# Reshaping a minibinder against a Streptomyces DUF302 protein

The site on this Streptomyces DUF302 domain-containing protein posed a problem of mixed chemistry. Hydrophobic side chains lay among positively charged ones, on a surface built from helices, strands and a short loop. A binder had to cover the greasy parts while compensating any polar groups it cut off from water.

Target sequence: MSYDRTIRLGGDFDTTVTAVREALADQGFGVLTEIDVRATLKAKLGHDMEDYLILGACNPPLARRALEADRSIGLLLPCNVVVRRDGDTTLVQALDPGTMVTLTGLSALEGVAADATARLDAALRSLS

Starting design, a 63-residue minibinder: SLEEAIRRIQALDEANAPRKEELLNAIEAYGKAGDDKAADKKVEEYFKLQGELMKMRFEIMLD

Backbone model:
């Protein structure tokens, strides 16, 4: 089982990031934090790389249900969404919410994971 | 050095552990009180802190 749900888009990086934020917001996910990996590696190491942005996306009601089922779930949340360049295309990659069930073994998380997956897939489908 | 980065990350985590615990307790308290809006707001604050710490750890490891 892979841990990602990935789509490939023809648009430029900045336009894609804007669209991703809107698509996630439409499904109740706020982007709470971000890491600009390209800028950080360039600044710290002088390393050149493709545009690579990590978005910490959170749907608070779903995240609360996860915390109520497992107080340790903060090790796996918020779900990251990566936007990165790959040649002439831009990839959008979200962590598969089913990973929280697989890694914890907790059946109590199955409903939360299914609901998060449905919303995440709706967001990703709206982009392509 | 790696040892220095680990000590800095441990200090960062220790400094923020009380706030993380406070947020988790508030989520529970508001949830028990039936105040879902307040509970969800505290969840948002909790995971915002988590993401900010992840960013800081990433930067510390690269120093």
């Amino acid at each position: 089982m892979s841990y990602d749900r990935t789509i490939r888009l023809g648009g430029d990086f900045d336009t894609t990031v804007t669209a991703v934020r809107e698509a996630l917001a439409d499904q109740g996910f706020g982007v709470l934090t971000e890491i600009d990996v390209r800028a950080t590696l360039k600044a710290k190491l002088g390393h050149d790389m493709e545009d690579y942005l990590i978005l910490g996306a959170c749907n608070p009601p779903l995240a609360r249900r996860a915390l109520e089922a497992d107080r340790s779930i903060g090790l796996l949340l918020p779900c990251n969404v990566v936007v990165r360049r790959d040649g002439d295309t831009t990839l959008v990659q979200a962590l598969d919410p089913g990973t929280m069930v697989t890694l914890t073994g907790l059946s109590a998380l199955e409903g939360v994971a299914a609901d998060a997956t449905a919303r995440l897939d709706a967001a990703l489908r709206s982009l392509s | 050095s790696l040892e220095e980065a680990i000590r800095r990350i441990q200090a960062l985590d220790e400094a923020n552990a009380p706030r993380k615990e406070e947020l988790l307790n508030a989520i529970e308290a508001y949830g028990k009180a039936g105040d879902d809006k307040a509970a969800d707001k505290k969840v948002e604050e909790y995971f915002k802190l988590q993401g900010e710490l992840m960013k800081m750890r990433f930067e510390i490891m690269l120093d």

All structures and binding outcomes here were computed predictions, not measurements.

The binder's second helix made most of the starting contacts, running from target R64, past the loop carrying L77 and P78, to target I35, L41 and K44. Its first helix met target R64, L67 and R71. A script chose the replacements, applying each trial to the best design so far.

## Trial 1: M54→Q

Binder M54, in the second helix, rested against target I35. With glutamine there, predicted binding was essentially unchanged, and the starting design was kept. Q54 only grazed target I35 and N80, suggesting that the methionine's contact had been worth little.

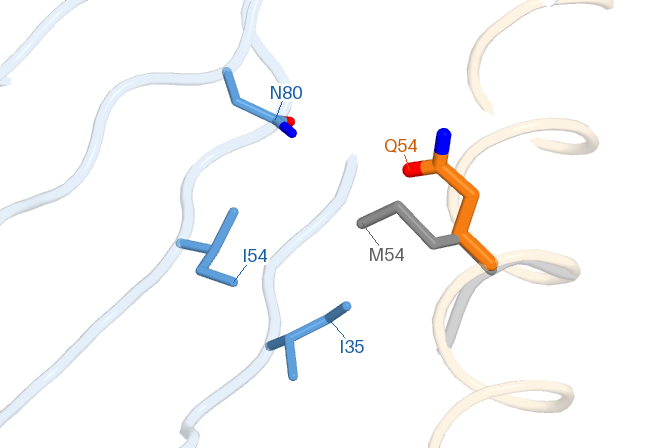
M54→Q, with the old side chain in gray, the new one in orange, and target I35, I54 and N80 in blue. Only one of the repeated predictions is pictured each time, with dashes for its possible hydrogen bonds; the discussion ignores those that don't recur across predictions.

## Trial 2: F58→W + D63→G

Binder F58, late in the second helix, lay against target I35 and T40, while the terminal D63 formed a salt bridge with target K44. The expected effect on affinity was detrimental, and the pair was dropped. The model could not place this variant reliably, so contacts offered no explanation and neither replacement could be singled out.

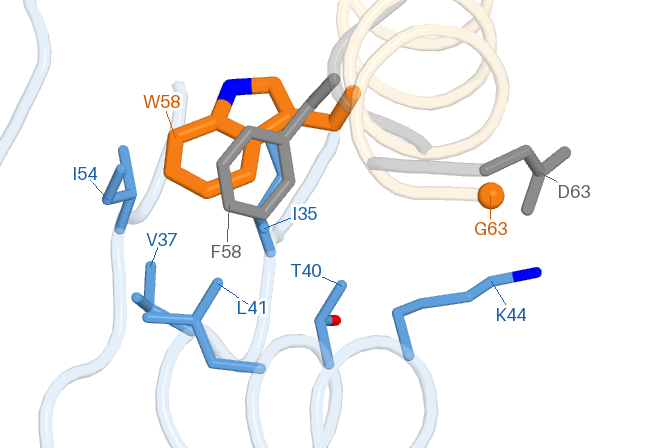
F58→W + D63→G, with target I35, V37, T40, L41 and K44.

## Trial 3: E44→V + G51→Q

In the binder's second helix, E44 leaned on target L32 and G51 just reached target T33. The effect on computed binding was unfavorable, and neither replacement was kept. The pose was again uncertain, leaving the cause unresolved.

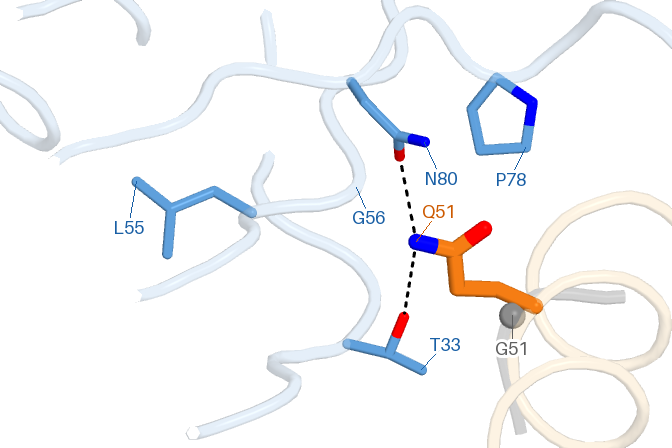
G51→Q, with target T33, L55, G56, P78 and N80.

## Trial 4: F58→L

Binder F58, the ring against target I35 and T40, was now replaced alone. By the model's reckoning, the leucine variant was a weaker binder than the starting design, so F58 stayed. No dependable pose emerged, but hydrophobic character alone was apparently insufficient here.

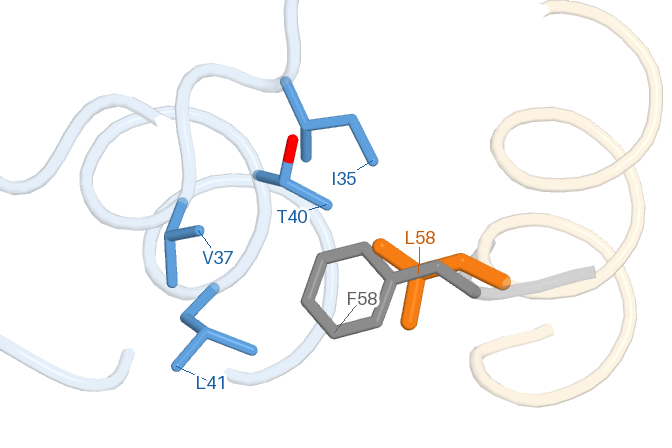
F58→L, with target I35, V37, T40 and L41.

## Trial 5: L24→Q + M54→R

Binder L24, in the first helix, sat against target L67 and R71, and binder M54 against target I35. Predicted binding increased, and this became the best design so far.

Q24 preserved the leucine's contacts and added a hydrogen bond to the backbone of target R71. R54 lay against target P78 and hydrogen-bonded to N80 and the backbone of L77 and P78. The new polar bonds probably outweighed the losses elsewhere, which included binder E28's salt bridge to target R71, although the trial could not divide the credit between the replacements.

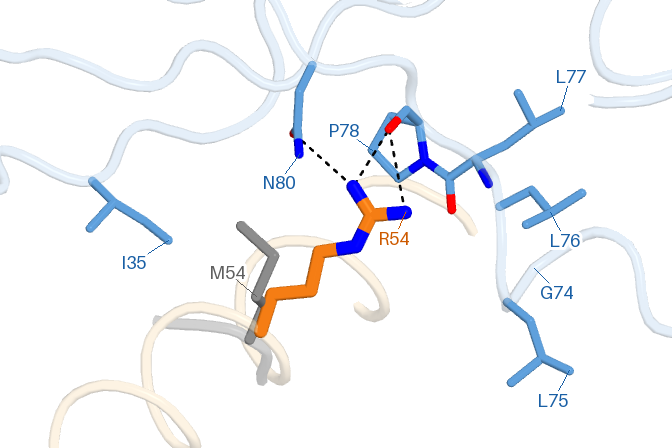
M54→R, with target I35, G74 through P78, and N80.

## Trial 6: L62→E

Binder L62, at the end of the second helix, touched target L41 and K44. Glutamate lowered the expected affinity and was not kept. E62 reached the same residues, and binder F58 gained contact with target L41, but no salt bridge appeared between E62 and target K44. An unpaired carboxylate beside a leucine plausibly cost more than it returned.

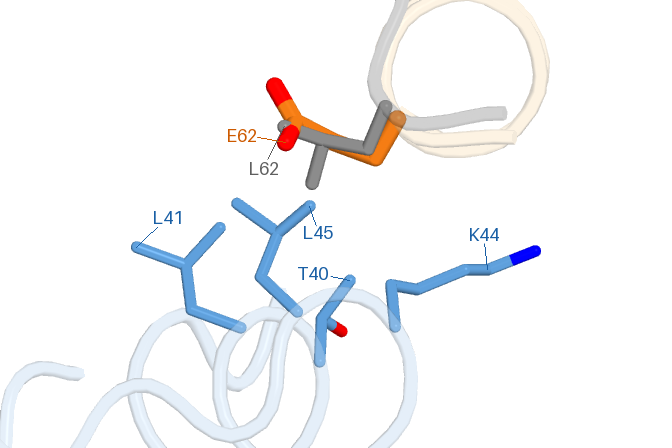
L62→E, with target T40, L41, K44 and L45.

## Trial 7: Y46→F + R54→M

Binder Y46, in the second helix, lay on target L67, while R54 bonded to the target's loop backbone and N80. The effect on modelled binding was detrimental, so both stayed. F46 still met target L67, but M54 found no lasting partner. Losing the arginine's hydrogen bonds seemed the likelier cause, though the missing tyrosine hydroxyl could have contributed.

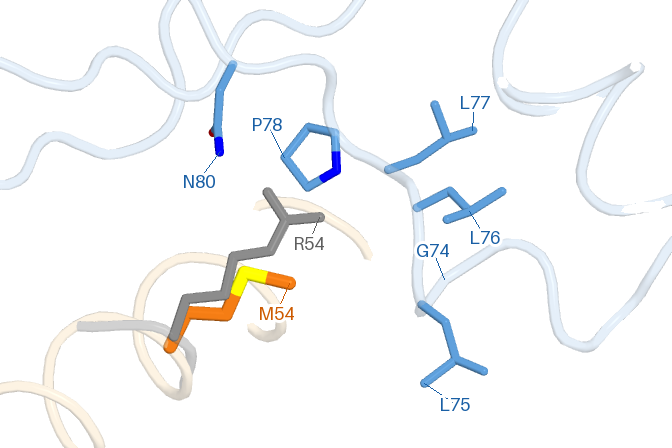
R54→M, with target G74 through P78 and N80.

## Trial 8: I27→S

Binder I27, in the first helix, pressed against target R64. The model judged the serine variant a stronger binder, and it became the best design so far. S27 hardly reached R64, while binder E28 regained its salt bridge to target R71 and binder V43 left target P60. A smaller side chain may have let the first helix settle more favorably.

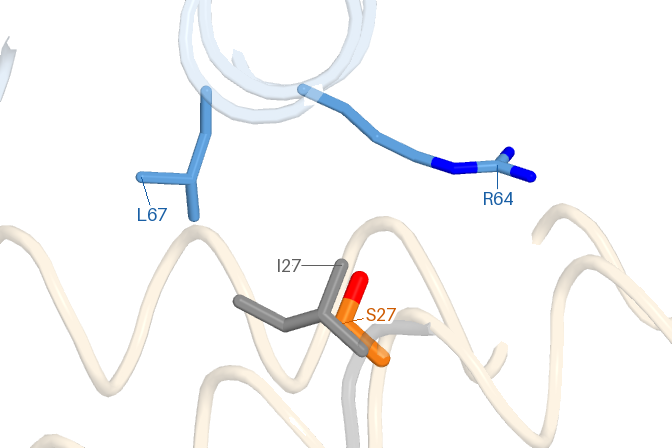
I27→S, with target R64 and L67.

## Trial 9: Q24→N

Binder Q24 touched target L67 and R71, hydrogen-bonding to both the backbone and side chain of the latter. Predicted binding decreased with asparagine, and Q24 was retained. N24 only brushed those residues, and binder E28's salt bridge disappeared. The same amide on a side chain one methylene shorter apparently could not span the gap.

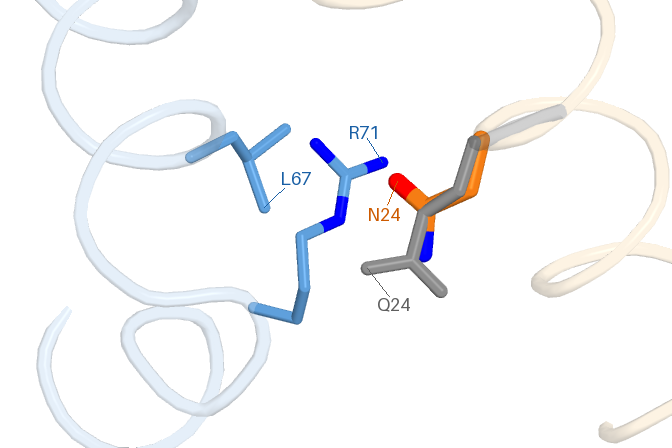
Q24→N, with target L67 and R71.

## Trial 10: F47→E + K55→M

Binder F47, midway along the second helix, nestled among target C58, A63, I73, L77 and P78, and binder K55 lay on target I35. The expected effect on affinity was strongly detrimental, and the pair was discarded.

M55 kept the I35 contact, while E47 remained against target C58, L77 and P78. Burying a charge among those nonpolar groups was the more plausible culprit, although it was not tested alone.

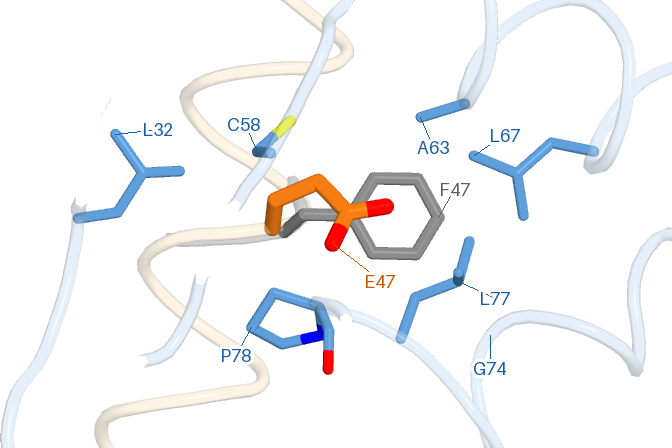
F47→E, with target C58, A63, L67, L77 and P78.

## Trial 11: E28→Y + R54→Y

Binder E28 paired with target R71, and R54 bonded to target N80 and the backbone of L76, L77 and P78. The effect on computed binding was unfavorable, so neither tyrosine was kept. Y28 made no persistent contact, and Y54 lay against target I35 instead of the loop. Either the lost salt bridge or the lost hydrogen bonds could have accounted for the decline.

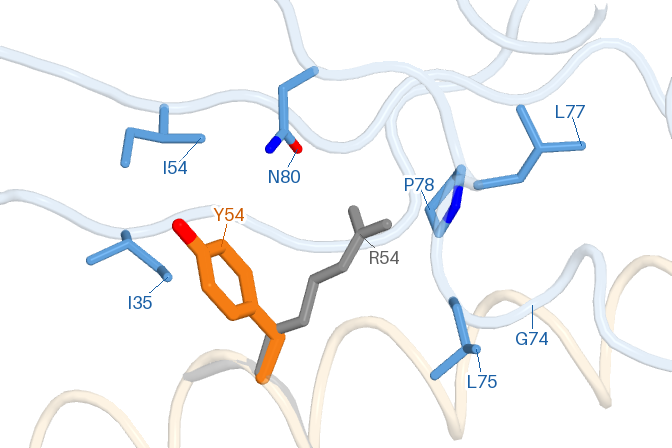
R54→Y, with target I35, L77, P78 and N80.

## Trial 12: Y46→Q + R54→I

Binder Y46 covered target L67, while R54 held the target's loop and N80. By the model's reckoning, this variant bound far more weakly than the best design so far, and it was set aside. Q46 merely skimmed target L67, as binder I54 did target I35. Giving up aromatic packing and hydrogen bonding together probably compounded the damage.

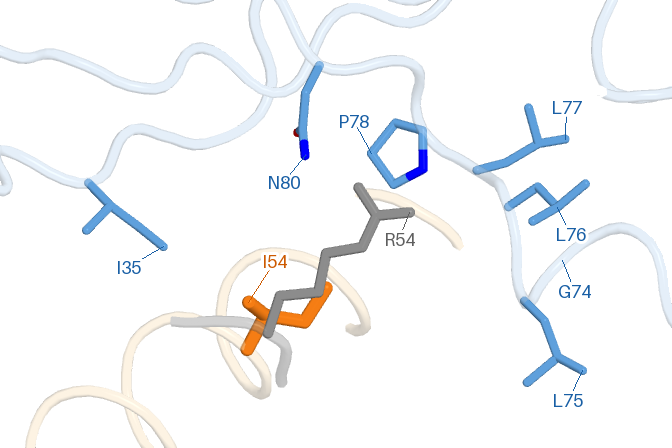
R54→I, with target I35, G74 through P78, and N80.

## Trial 13: Q50→K

Binder Q50, in the second helix, touched target G74 and hydrogen-bonded to its backbone. Predicted binding fell sharply with lysine, and Q50 stayed.

K50 kept those interactions, but binder R54 lost its bonds to the backbone of target L76 and L77, and binder F47 lost target I73. A new positive charge one helical turn from R54 may have pushed the arginine out of position.

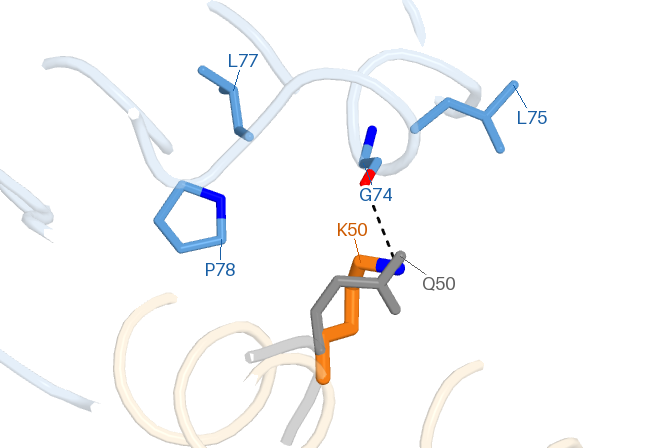
Q50→K, with target G74, L75, L77 and P78.

## Trial 14: F47→S

Binder F47 still contacted target C58, A63, I73, L77 and P78. The expected effect of serine on affinity was strongly beneficial, and the variant became the best design so far.

S47 touched only target C58. Binder V43 gained target L67, but binder Q24, Q50 and R54 each gave up some contact, so the contacts did not readily explain the gain. Perhaps the ring had crowded the interface, and a small, neutral residue relieved that without burying a charge as glutamate would.

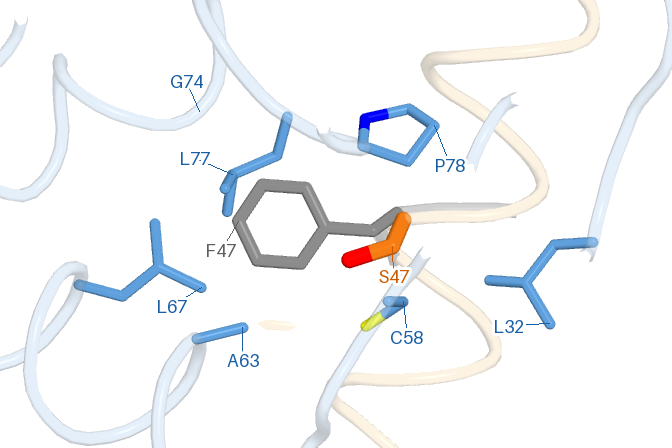
F47→S, with target C58, A63, L67, L77 and P78.

## Trial 15: Q50→V

Binder Q50 retained its hydrogen bond to the backbone of target G74. The effect of valine on modelled binding was severely detrimental, and it was rejected. V50 made only glancing contact with target G74, L77 and P78, and its side chain could not hydrogen-bond. Taken with the lysine result, this suggested a need for a long, uncharged hydrogen-bonding group.

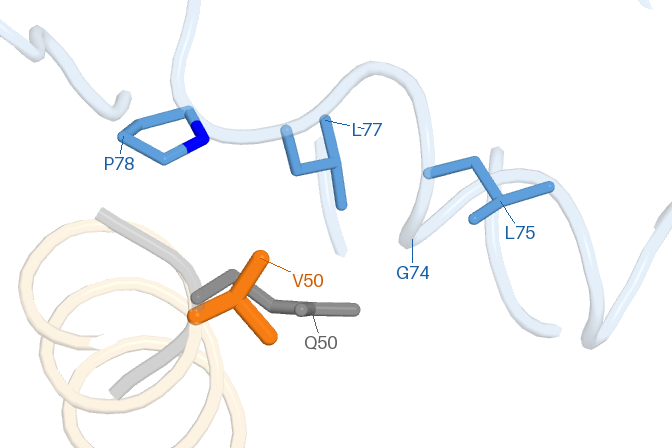
Q50→V, with target G74, L75, L77 and P78.

## Trial 16: Q24→L + S47→F

Binder Q24, hydrogen-bonded to target R71, and S47, against target C58, both reverted to their starting residues. The model rated this variant a much weaker binder than the best design so far, which was retained.

L24 touched target L67 and R71 without hydrogen bonds. F47 again spread across the nonpolar patch, while binder Y46 lost target L67 and G74, and R54 lost target N80. This fitted the idea that the ring displaced its neighbors, though both reversions could have contributed.

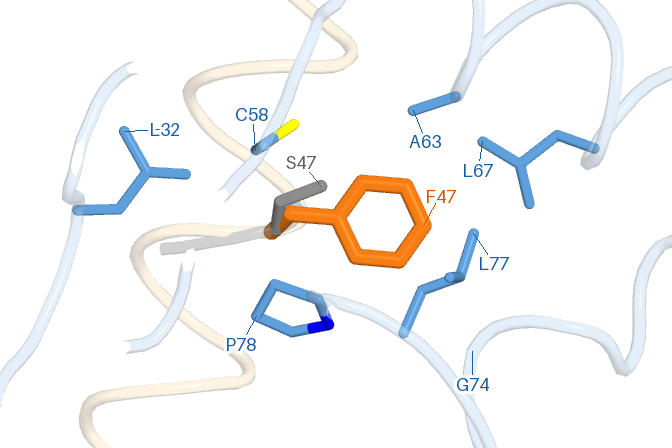
S47→F, with target C58, A63, L67, G74, L77 and P78.

## Trial 17: R54→D

Binder R54 hydrogen-bonded to target N80 and the backbone of L77 and P78. Predicted binding decreased with aspartate, so the arginine stayed. D54 scarcely reached target I35, L77 and P78. A short carboxylate had no hydrogen to offer backbone carbonyls, which probably explained the loss.

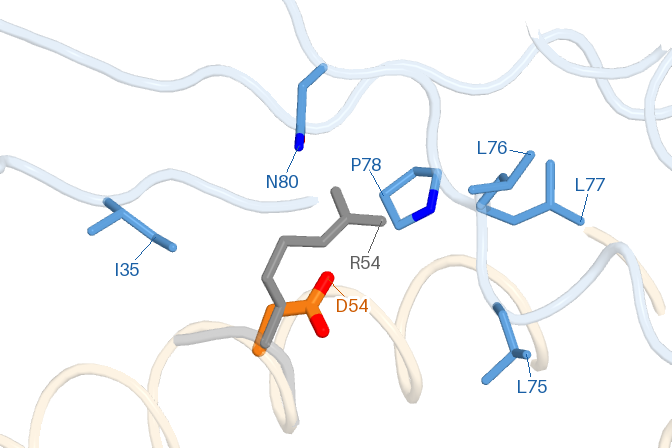
R54→D, with target I35, L77, P78 and N80.

## Trial 18: R54→T

Binder R54, with the same bonds to the target's loop and N80, was replaced by threonine. The expected effect on affinity was detrimental, and R54 was kept. T54 made only marginal contact with target I35. Polarity without the arginine's reach was apparently not enough.

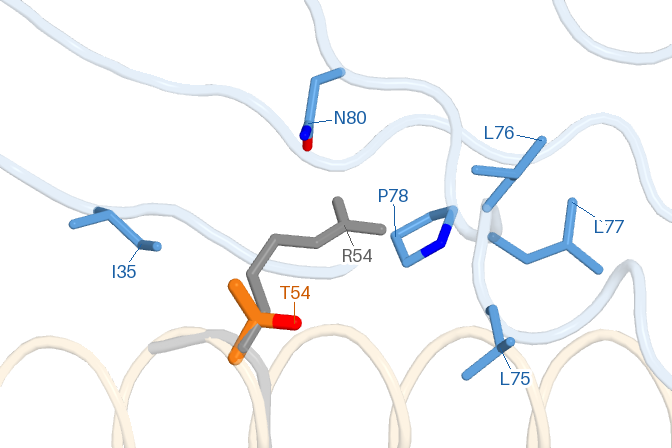
R54→T, with target I35, L75 through P78, and N80.

## The final design: L24→Q + I27→S + F47→S + M54→R

The overall best design carried the replacements from trials 5, 8 and 14. It was predicted to bind far better than the start, and its interface was modelled with confidence.

Final sequence: SLEEAIRRIQALDEANAPRKEELQNASEAYGKAGDDKAADKKVEEYSKLQGELRKMRFEIMLD

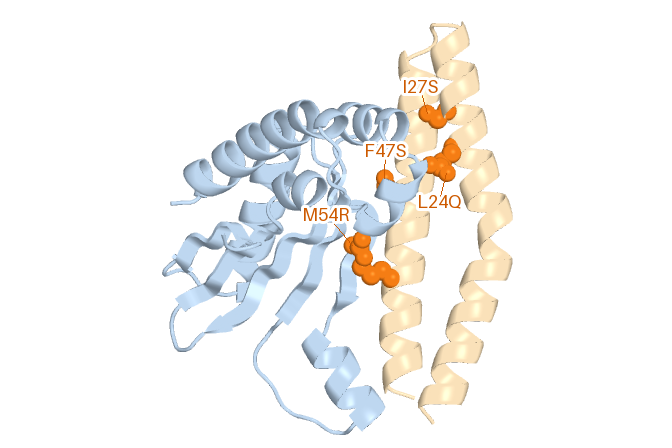
The whole final complex, with the target in pale blue, the binder in pale orange, and side chains that differ from the start as orange spheres.

## What this target wants from a binder

The predictions favored polar side chains long enough to reach the target's backbone: binder Q24 for target R71, Q50 for target G74, and R54 for target L77 and P78, with N80 alongside. They also favored small, neutral residues at binder position 27, near target R64, and especially at 47, facing target C58, where serine outperformed a ring that touched much more.

Hydrophobic bulk was favored toward the binder's C terminus, with F58 on target I35, V37 and T40, and L62 on target L41 and K44. Binder V43 and Y46 covered target L67. Acidic binder residues met the target's positive charges, E28 pairing with R71, D36 and D40 with R64, and D63 with K44, although none of these salt bridges was tested alone.

The predictions argued against shortening binder residues 24, 50 or 54, placing a positive charge at 50, exchanging the ring at 58 for leucine, or restoring bulk at 47. They also disfavored a carboxylate against the nonpolar surface opposite 62, and probably opposite 47 as well.